Mutating a nanobody against holo-[acyl-carrier-protein] synthase

The target is bacterial holo-[acyl-carrier-protein] synthase, the enzyme that attaches the phosphopantetheine arm to acyl carrier protein.

Target sequence: MEIGTDIIEISRIDYLRGKYPKFCSRIFTSREIAYCEQKKYPSQHYAARFAAKESILKALGKEDIGSIPFKDLEIINGPSGKPEVYFYGKARALIQKKGIKEIKVSLSHSKNYAIAIAQIW

Starting nanobody: QVQLQESGGGLVQAGGSLRLSCAASGRTFSIKAMGWFRQAPGKEREFVAAVLLLIGDTYYADSVKGRFTISRDNAKNTVFLQMNSLKPEDTAVYYCAGLKSPYNVDIASRYDYWGKGTQVTVSS

Predicted complex (target, then binder):
């Protein structure tokens, strides 16, 4: 079992979204963008997903993640509201190579910060 | 506990089409992916196709790409396998399977639930 965690300022994500027109499309999938843009305050949902992707990459380990783009990871809420993680491209190949059976993430935010934790088996 | 029931198997001529169905019942909310595997006599069970039930992404073995299509119903309790341009080498018992995880959908040993199988026979 491996664990990763990450915390990020929501204002940093808000700044990047405003300054760089392609920030969201480089980091997030179209499904993630659609989900976040439907929320009253999109930046906190983007920040939580950014932290989740960082947490997952940390849990996978430095020597194993190579040049995996964040867009290869996707965080989608299931019917219960719990996040589920999906992998594409290089990330999917790594998950298969390592024989990963299960990945769980939990996300939270306050006014100013988003945090995530990832567990991998 | 989940029960899986396949239907739609049978005899078909080469070049023909067949549609398999798999109905899931029981505690189905735990299933994250559903797949089809097949086994010919004297051979290992092999991956055919799978679908992720939440996001709808699909996966196919190279031997069936472009000929077979996996799909699901709106309730996500039934999956279908549309088999077109069938060949004699597609002859096998086809098994429906359910997986509690969206990972490693092409690995039979990872699947948690299995149907009893349905025979597909493609005549030359």
């Amino acid at each position: 079992m491996e664990i990763g965690t990450d915390i990020i300022e929501i204002s940093r994500i808000d700044y990047l979204r405003g300054k760089y027109p392609k920030f969201c499309s480089r980091i997030f999938t179209s499904r993630e963008i659609a989900y976040c843009e439907q929320k009253k305050y999109p930046s906190q949902h983007y920040a939580a997903r950014f932290a989740a992707k960082e947490s997952i990459l940390k849990a996978l380990g430095k020597e194993d993640i190579g040049s995996i783009p964040f867009k290869d990871l996707e965080i989608i809420n299931g019917p219960s509201g719990k996040p589920e993680v999906y992998f594409y491209g290089k990330a999917r190949a790594l998950i298969q190579k390592k024989g990963i059976k299960e990945i769980k993430v939990s996300l939270s935010h306050s006014k100013n910060y988003a945090i995530a934790i990832a567990q991998i088996w | 506990q989940v029960q899986l029931q396949e239907s739609g198997g049978g005899l078909v001529q080469a070049g023909g089409s067949l549609r398999l169905s798999c109905a899931a019942s029981g505690r189905t909310f735990s299933i994250k992916a559903m797949g089809w595997f097949r086994q010919a006599p004297g051979k290992e069970r092999e991956f055919v196709a799978a679908v992720l039930l939440l996001i709808g992404d699909t996966y196919y073995a190279d031997s069936v790409k472009g000929r077979f299509t996996i799909s699901r119903d709106n309730a996500k309790n039934t999956v279908f396998l549309q088999m077109n341009s069938l060949k004699p080498e597609d002859t096998a018992v086809y098994y429906c399977a359910g997986l509690k995880s969206p990972y490693n959908v092409d690995i039979a040993s990872r699947y948690d639930y299995w149907g009893k199988g349905t025979q597909v026979t493609v005549s030359s």

Numbering runs sequentially along each chain, with no antibody scheme. The site centers on target strands carrying Ile76, Glu84 to Phe87, and Lys101 to Ile103, bordered by loops and by helices bearing Arg31 and Arg92. The nanobody meets it with three binding loops: CDR1 pairs with Glu84, CDR2 covers Arg31, Ile76 and Tyr86, and CDR3 lies against Phe87 and its neighbors.

All structures and binding outcomes here come from a predictive model, not from experiment. Each variant is built on and compared with the best design so far, called the template. Mutations always refer to the nanobody.

Variant 1. With p.Leu52Ile + p.Tyr103Arg, predicted affinity is far lower. In the template, Leu52 rests on target Tyr86, while Tyr103 lies against target Val85, Phe87, Glu102 and Ile103 and hydrogen-bonds to the Val85 backbone. The variant cannot be placed reliably, so its contacts are unknown. A charge may be unwelcome in that largely nonpolar patch, though the altered branching at 52 could also matter.

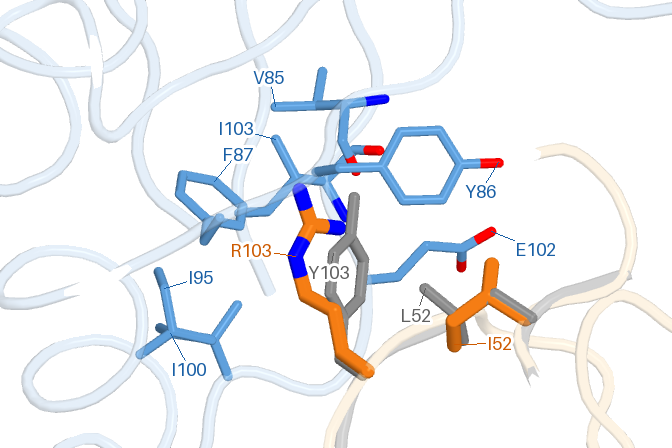
Mutations p.Leu52Ile + p.Tyr103Arg overlaid on the template's pose near target Val85, Tyr86 and Phe87, with old side chains gray, new ones orange and target residues blue. Dashes in these pictures mark polar contacts in a single prediction; only those that persist from model to model count as bonds in the text.

Variant 2. The calculation favors p.Pro102Asn + p.Tyr103Leu, which becomes the template. Asn102 keeps proline's contact with target Tyr86 and adds a hydrogen bond to target Glu84. Leu103 gives up tyrosine's backbone bond but settles against target Phe87, Ile95, Ile100 and Glu102, mostly good company for an aliphatic side chain. Elsewhere, Leu54 leaves target Tyr86, and Arg110 loses its bond to the target Gly99 backbone. Either mutation could account for the net gain.

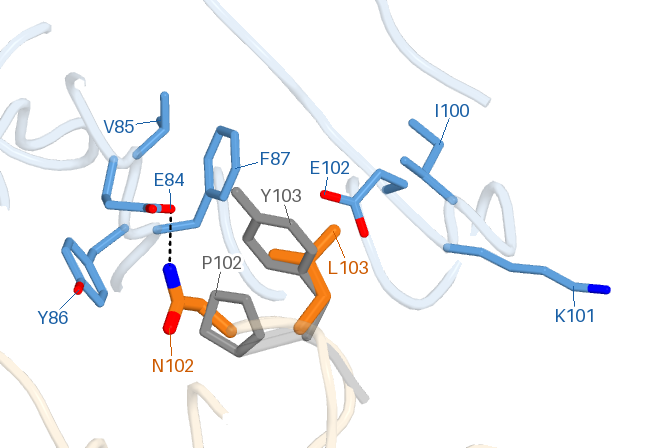
Mutations p.Pro102Asn + p.Tyr103Leu beside target Glu84, Tyr86, Phe87 and Ile100.

Variant 3. The pair p.Asn102Tyr + p.Leu103Ile is strongly disfavored. It yields no dependable arrangement of the two proteins. Tyrosine may be too large for the spot where Asn102 meets target Glu84 and Tyr86, and isoleucine, which branches nearer the backbone, may not reproduce leucine's fit against target Phe87.

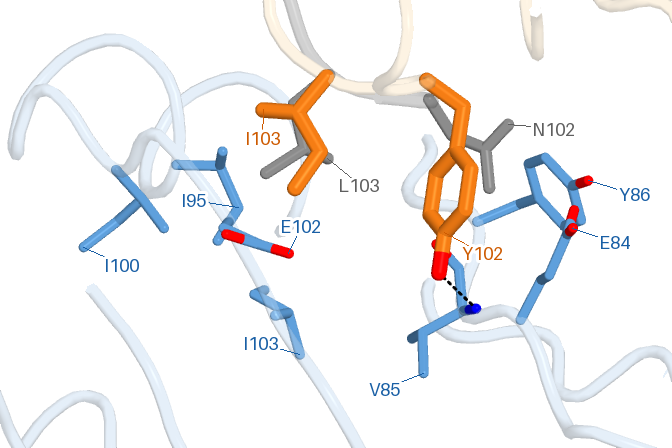
Mutations p.Asn102Tyr + p.Leu103Ile with target Glu84, Tyr86, Ile95 and Ile100.

Variant 4. Predicted affinity is higher with p.Leu99Lys + p.Val105Tyr + p.Ile107Gln, and all three are carried forward. Val105 only grazes target Arg92, whereas Tyr105 both lies against it and hydrogen-bonds to it, as a ring with a hydroxyl can. Gln107 just reaches target Gln96, and binder position 99 has no stable contact before or after.

Nearby, binder Asp106 gains a salt bridge to target Arg92, and Asn102 bonds to the target Val85 backbone. Binder Asp57, Tyr59 and Leu103 lose their respective interactions with target Tyr88, Arg92 and Ile95. The new grip on Arg92 is a plausible source of the gain, although no mutation is tested alone.

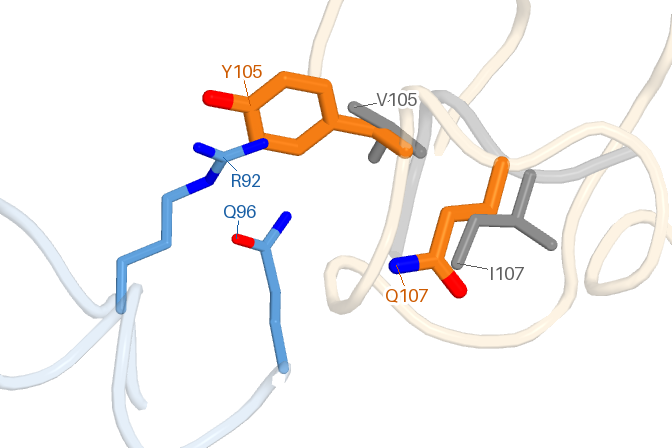
Mutations p.Val105Tyr + p.Ile107Gln near target Arg92 and Gln96.

Variant 5. Combining p.Leu54Phe + p.Asp57Gly + p.Tyr105Arg gives much lower predicted affinity. The complex is too uncertain to read, but the template suggests reasons. Glycine cannot keep Asp57's salt bridge to target Arg31, and Arg105 would bring a positive charge toward target Arg92. Phenylalanine also adds bulk where Leu54 meets target Gly78 and Glu84.

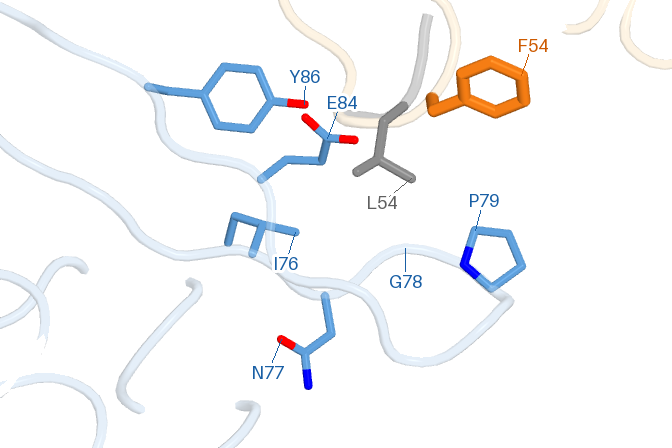
Mutation p.Leu54Phe overlaid on the template's pose near target Gly78, Pro79 and Glu84.

Variant 6. The calculation strongly disfavors p.Asp57Glu + p.Asn104Lys + p.Arg110Thr. Glu57 preserves the salt bridge to target Arg31. Lys104 keeps asparagine's bond to the target Ile100 backbone, adds one to Gly99, and lies against both. Thr110 loses arginine's contact with target Lys101, but also removes a close pairing of positive charges. These contacts do not explain so large a drop.

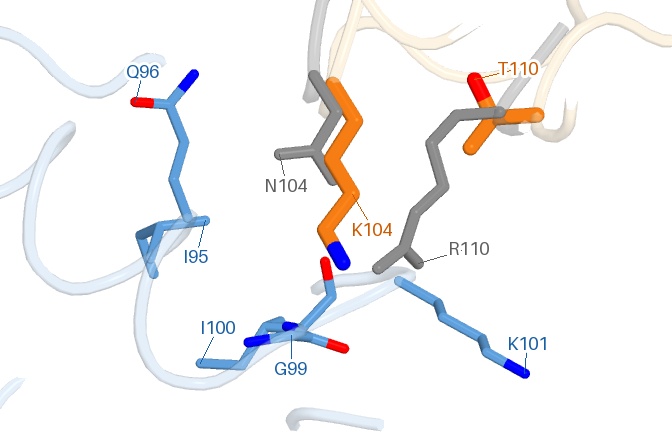
Mutations p.Asn104Lys + p.Arg110Thr beside target Gly99, Ile100 and Lys101.

Variant 7. For p.Leu52Asn + p.Asn104Ile + p.Arg110Gly, predicted affinity is far lower. No trustworthy binding geometry emerges. Asn52 puts a polar amide where leucine covers the ring of target Tyr86, Ile104 has no side-chain donor for the target Ile100 backbone, and Gly110 has no side chain to lay against target Lys101. Any of these could contribute.

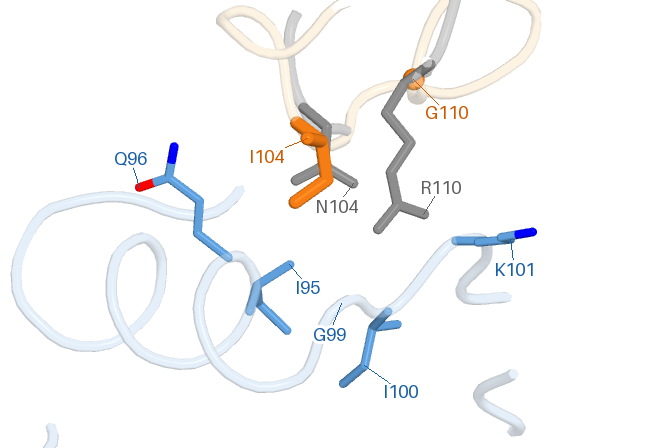
Mutations p.Asn104Ile + p.Arg110Gly with target Gly99, Ile100 and Lys101.

Variant 8. The pair p.Ile55Val + p.Asp57Glu is disfavored by the calculation. Val55 still meets target Arg31, Ile76 and Tyr86, and Glu57 retains the Arg31 salt bridge while reaching target Tyr88. Binder Leu54 trades target Glu84 for Tyr86, and Leu103 regains target Ile95. The contacts show no obvious deficit. Perhaps the smaller valine fills its space less fully, or the longer glutamate costs more to hold still.

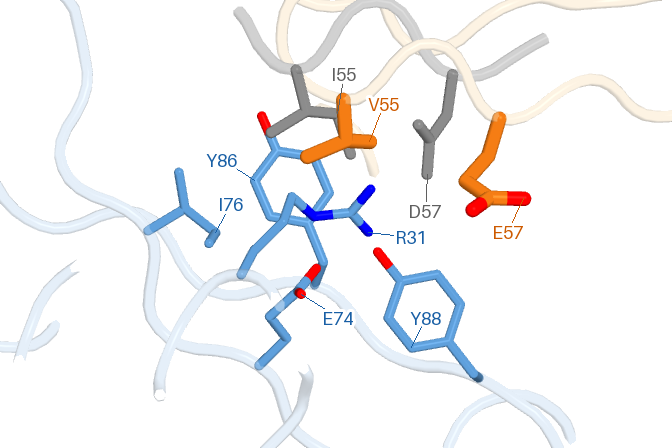
Mutations p.Ile55Val + p.Asp57Glu near target Arg31, Ile76, Tyr86 and Tyr88.

Variant 9. Predicted affinity falls steeply with p.Leu54Phe + p.Asn102Arg. The nanobody's position becomes uncertain. In the template, Asn102 fits against target Tyr86 and bonds to the Val85 backbone, a short-range arrangement that a long arginine may be unable to copy. The effect of Phe54 near target Gly78 remains unclear, since both its appearances come with other mutations.

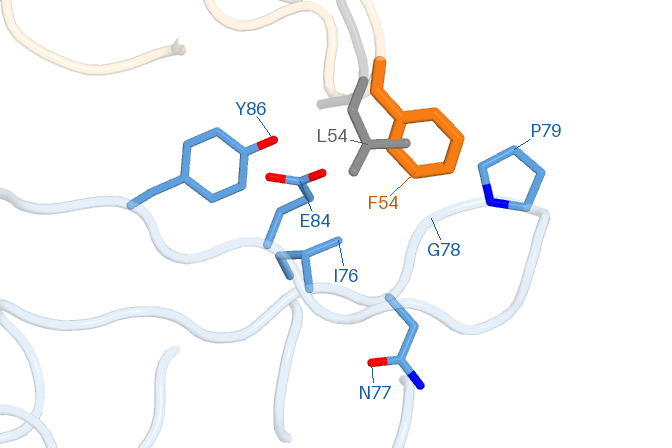
Mutation p.Leu54Phe superimposed on the template's pose beside target Gly78, Glu84 and Tyr86.

Variant 10. Introducing p.Ile55Trp + p.Tyr59Phe is heavily disfavored. The model offers no reliable complex. Ile55 sits among target Arg31, Ile76 and Tyr86, where tryptophan's double ring may not fit. Tyr59 only brushes target Tyr88, so crowding at 55 seems the likelier cause, though the lost hydroxyl cannot be ruled out.

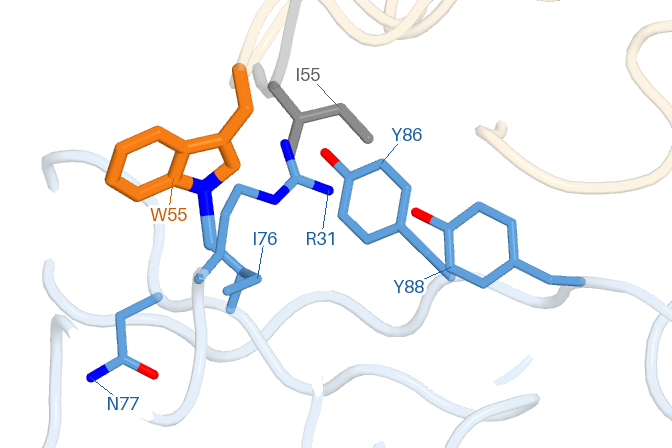
Mutation p.Ile55Trp among target Arg31, Ile76 and Tyr86.

Variant 11. With p.Leu52Tyr + p.Asp57Ser + p.Leu103Pro, predicted affinity is much lower. Tyr52 maintains contact with target Tyr86, and binder Ser101 gains contact with target Glu102. However, the short, neutral Ser57 scarcely reaches target Arg31, and Pro103 only skims the patch around target Phe87 and Ile100 that leucine occupies. Losing both a salt bridge and nonpolar packing probably explains the result.

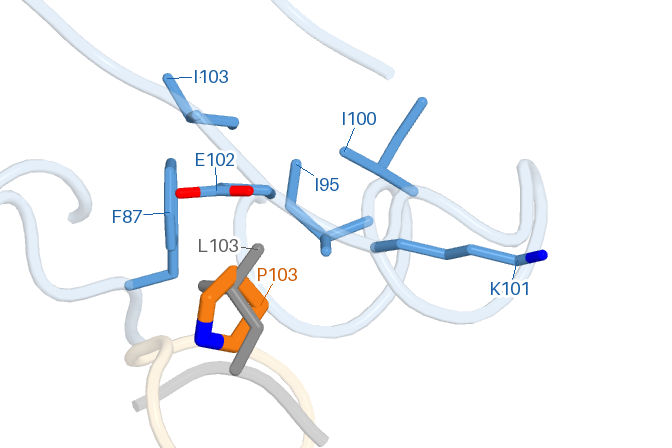
Mutation p.Leu103Pro near target Phe87, Ile95 and Ile100.

Variant 12. The pair p.Leu54Tyr + p.Arg110Leu is favored by the calculation and becomes the template. Tyr54 keeps leucine's contacts with target Gly78 and Glu84 and extends to Pro79, whose ring is a good partner for an aromatic face. Leu110 rests against target Lys101 as arginine does, but without the like charge. Broader packing, relief of repulsion, or both may be responsible.

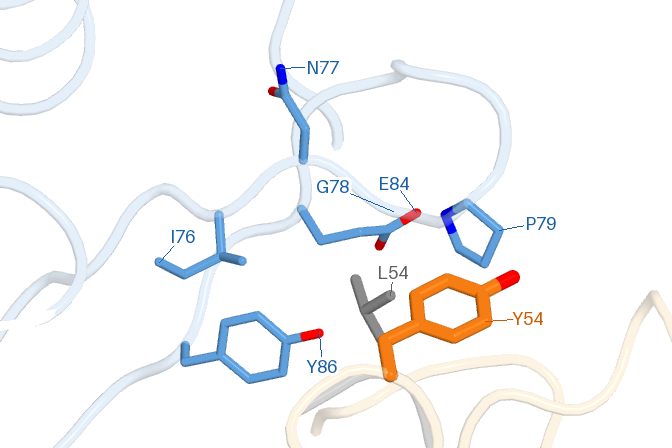
Mutation p.Leu54Tyr beside target Gly78, Pro79 and Glu84.

Variant 13. Far lower predicted affinity follows from p.Lys32Arg + p.Tyr54His + p.Asn102Leu. The new contacts cannot be assigned with confidence. Arg32 keeps the charge that Lys32 uses to pair with target Glu84, but changes its reach and shape. His54 offers target Gly78 and Pro79 a smaller ring, and Leu102 removes a polar group beside target Tyr86. Their separate effects are unknown.

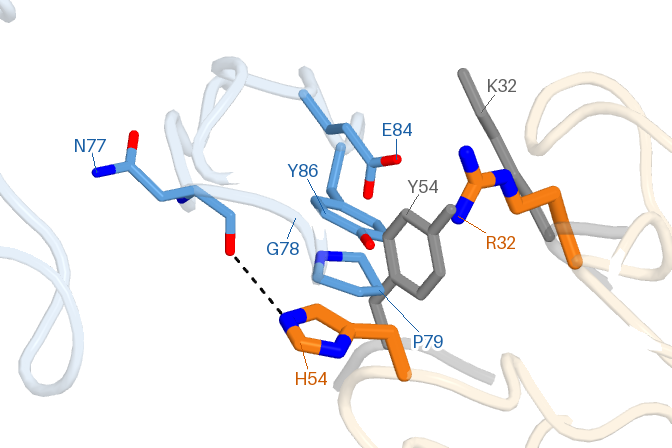
Mutations p.Lys32Arg + p.Tyr54His with target Gly78, Pro79 and Glu84.

Variant 14. The calculation heavily disfavors p.Ile55Val + p.Asn102Pro + p.Asn104Ser. It finds no convincing placement. Valine trims the side chain lying against target Ile76 and Tyr86, and serine may be too short to keep Asn104's bond to the target Ile100 backbone. Pro102 restores a residue that contacts target Tyr86 in the starting design, though it may suit the altered loop less well.

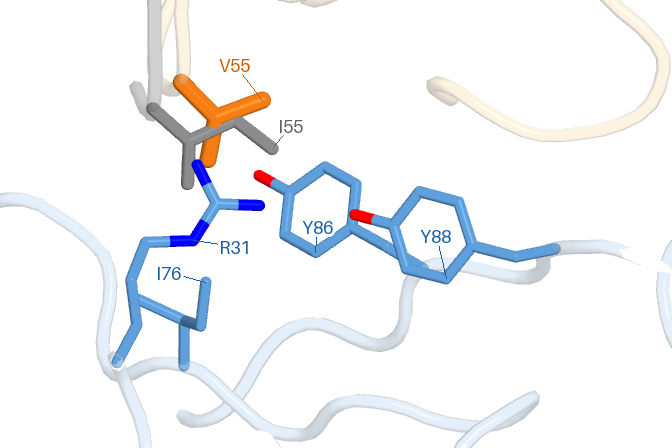
Mutation p.Ile55Val near target Arg31, Ile76 and Tyr86.

Variant 15. Predicted affinity is far lower for p.Tyr59Leu + p.Gln107Ser. Binder position 59 exchanges a glancing contact with target Tyr88 for one with Arg92, and Ser107 loses glutamine's light touch on target Gln96. Such small changes at the interface leave the large loss unexplained. These residues might help shape the nanobody's own loops.

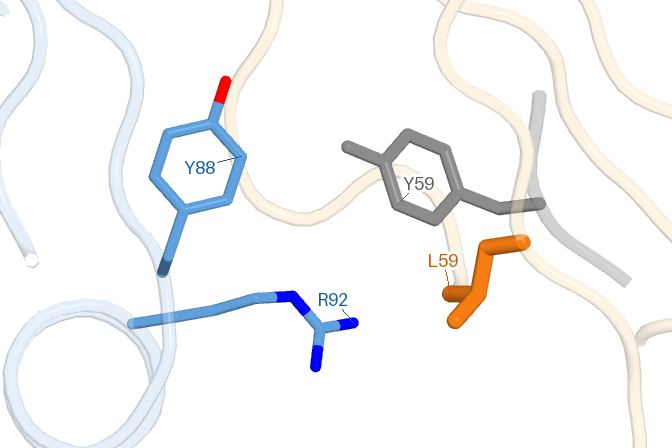
Mutation p.Tyr59Leu with target Tyr88 and Arg92.

Variant 16. The combination p.Ser101Glu + p.Leu103Phe + p.Asp106Phe is strongly disfavored. Ser101 only grazes target Lys101, whereas Glu101 brings a negative charge close to target Glu84 and Glu102. Phe106 lies against target Arg92 and Gln96 but forfeits the Arg92 salt bridge. Phe103 reaches more of the target than leucine does, and Asn104 gains bonds to the target Ile95 and Gln96 backbones. Meanwhile, binder Tyr54, Ile55 and Tyr105 lose packing with target Glu84, Ile76 and Arg92, respectively. Poorer charge matching and these losses appear to outweigh the additions.

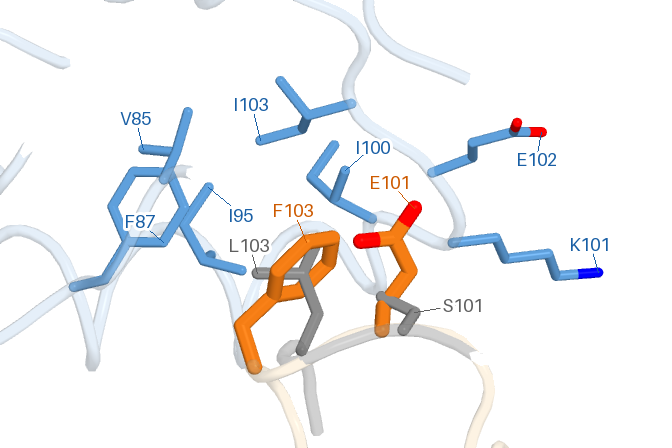
Mutations p.Ser101Glu + p.Leu103Phe beside target Phe87, Ile95, Lys101 and Glu102.

The best design overall is variant 12, whose predicted affinity is far higher than that of the starting nanobody. It carries p.Leu54Tyr + p.Leu99Lys + p.Pro102Asn + p.Tyr103Leu + p.Val105Tyr + p.Ile107Gln + p.Arg110Leu.

Final nanobody: QVQLQESGGGLVQAGGSLRLSCAASGRTFSIKAMGWFRQAPGKEREFVAAVLLYIGDTYYADSVKGRFTISRDNAKNTVFLQMNSLKPEDTAVYYCAGKKSNLNYDQASLYDYWGKGTQVTVSS

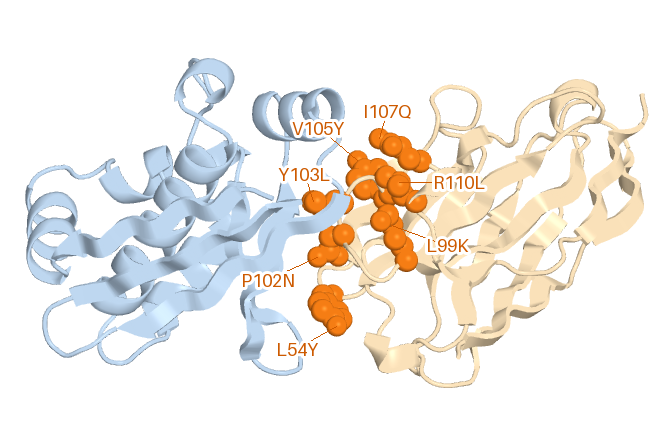
The whole final complex, with the target pale blue, the nanobody pale orange and side chains that differ from the start as orange spheres.

The predictions favor a binder that answers this target's charges at three places: Lys32 opposite target Glu84, Asp57 opposite target Arg31, and Asp106, supported by Tyr105, opposite target Arg92. They also favor medium-sized aliphatic side chains, with Leu52 and Ile55 around target Tyr86, Leu103 against target Phe87, and an uncharged Leu110 along target Lys101. Tyrosine at 54 covers target Gly78 and Pro79, while compact amides suit binder positions 102, beside target Tyr86, and 104, at the target Ile100 backbone.

The calculation disfavors combinations that introduce like charges, remove salt bridges, resize Ile55, or put arginine or proline at binder position 103. Conservative swaps and changes at lightly touching positions such as 59 and 107 also deserve caution. Because every variant changes several residues, these preferences are inferences about combinations, and a longer set of contacts does not by itself mean higher predicted affinity.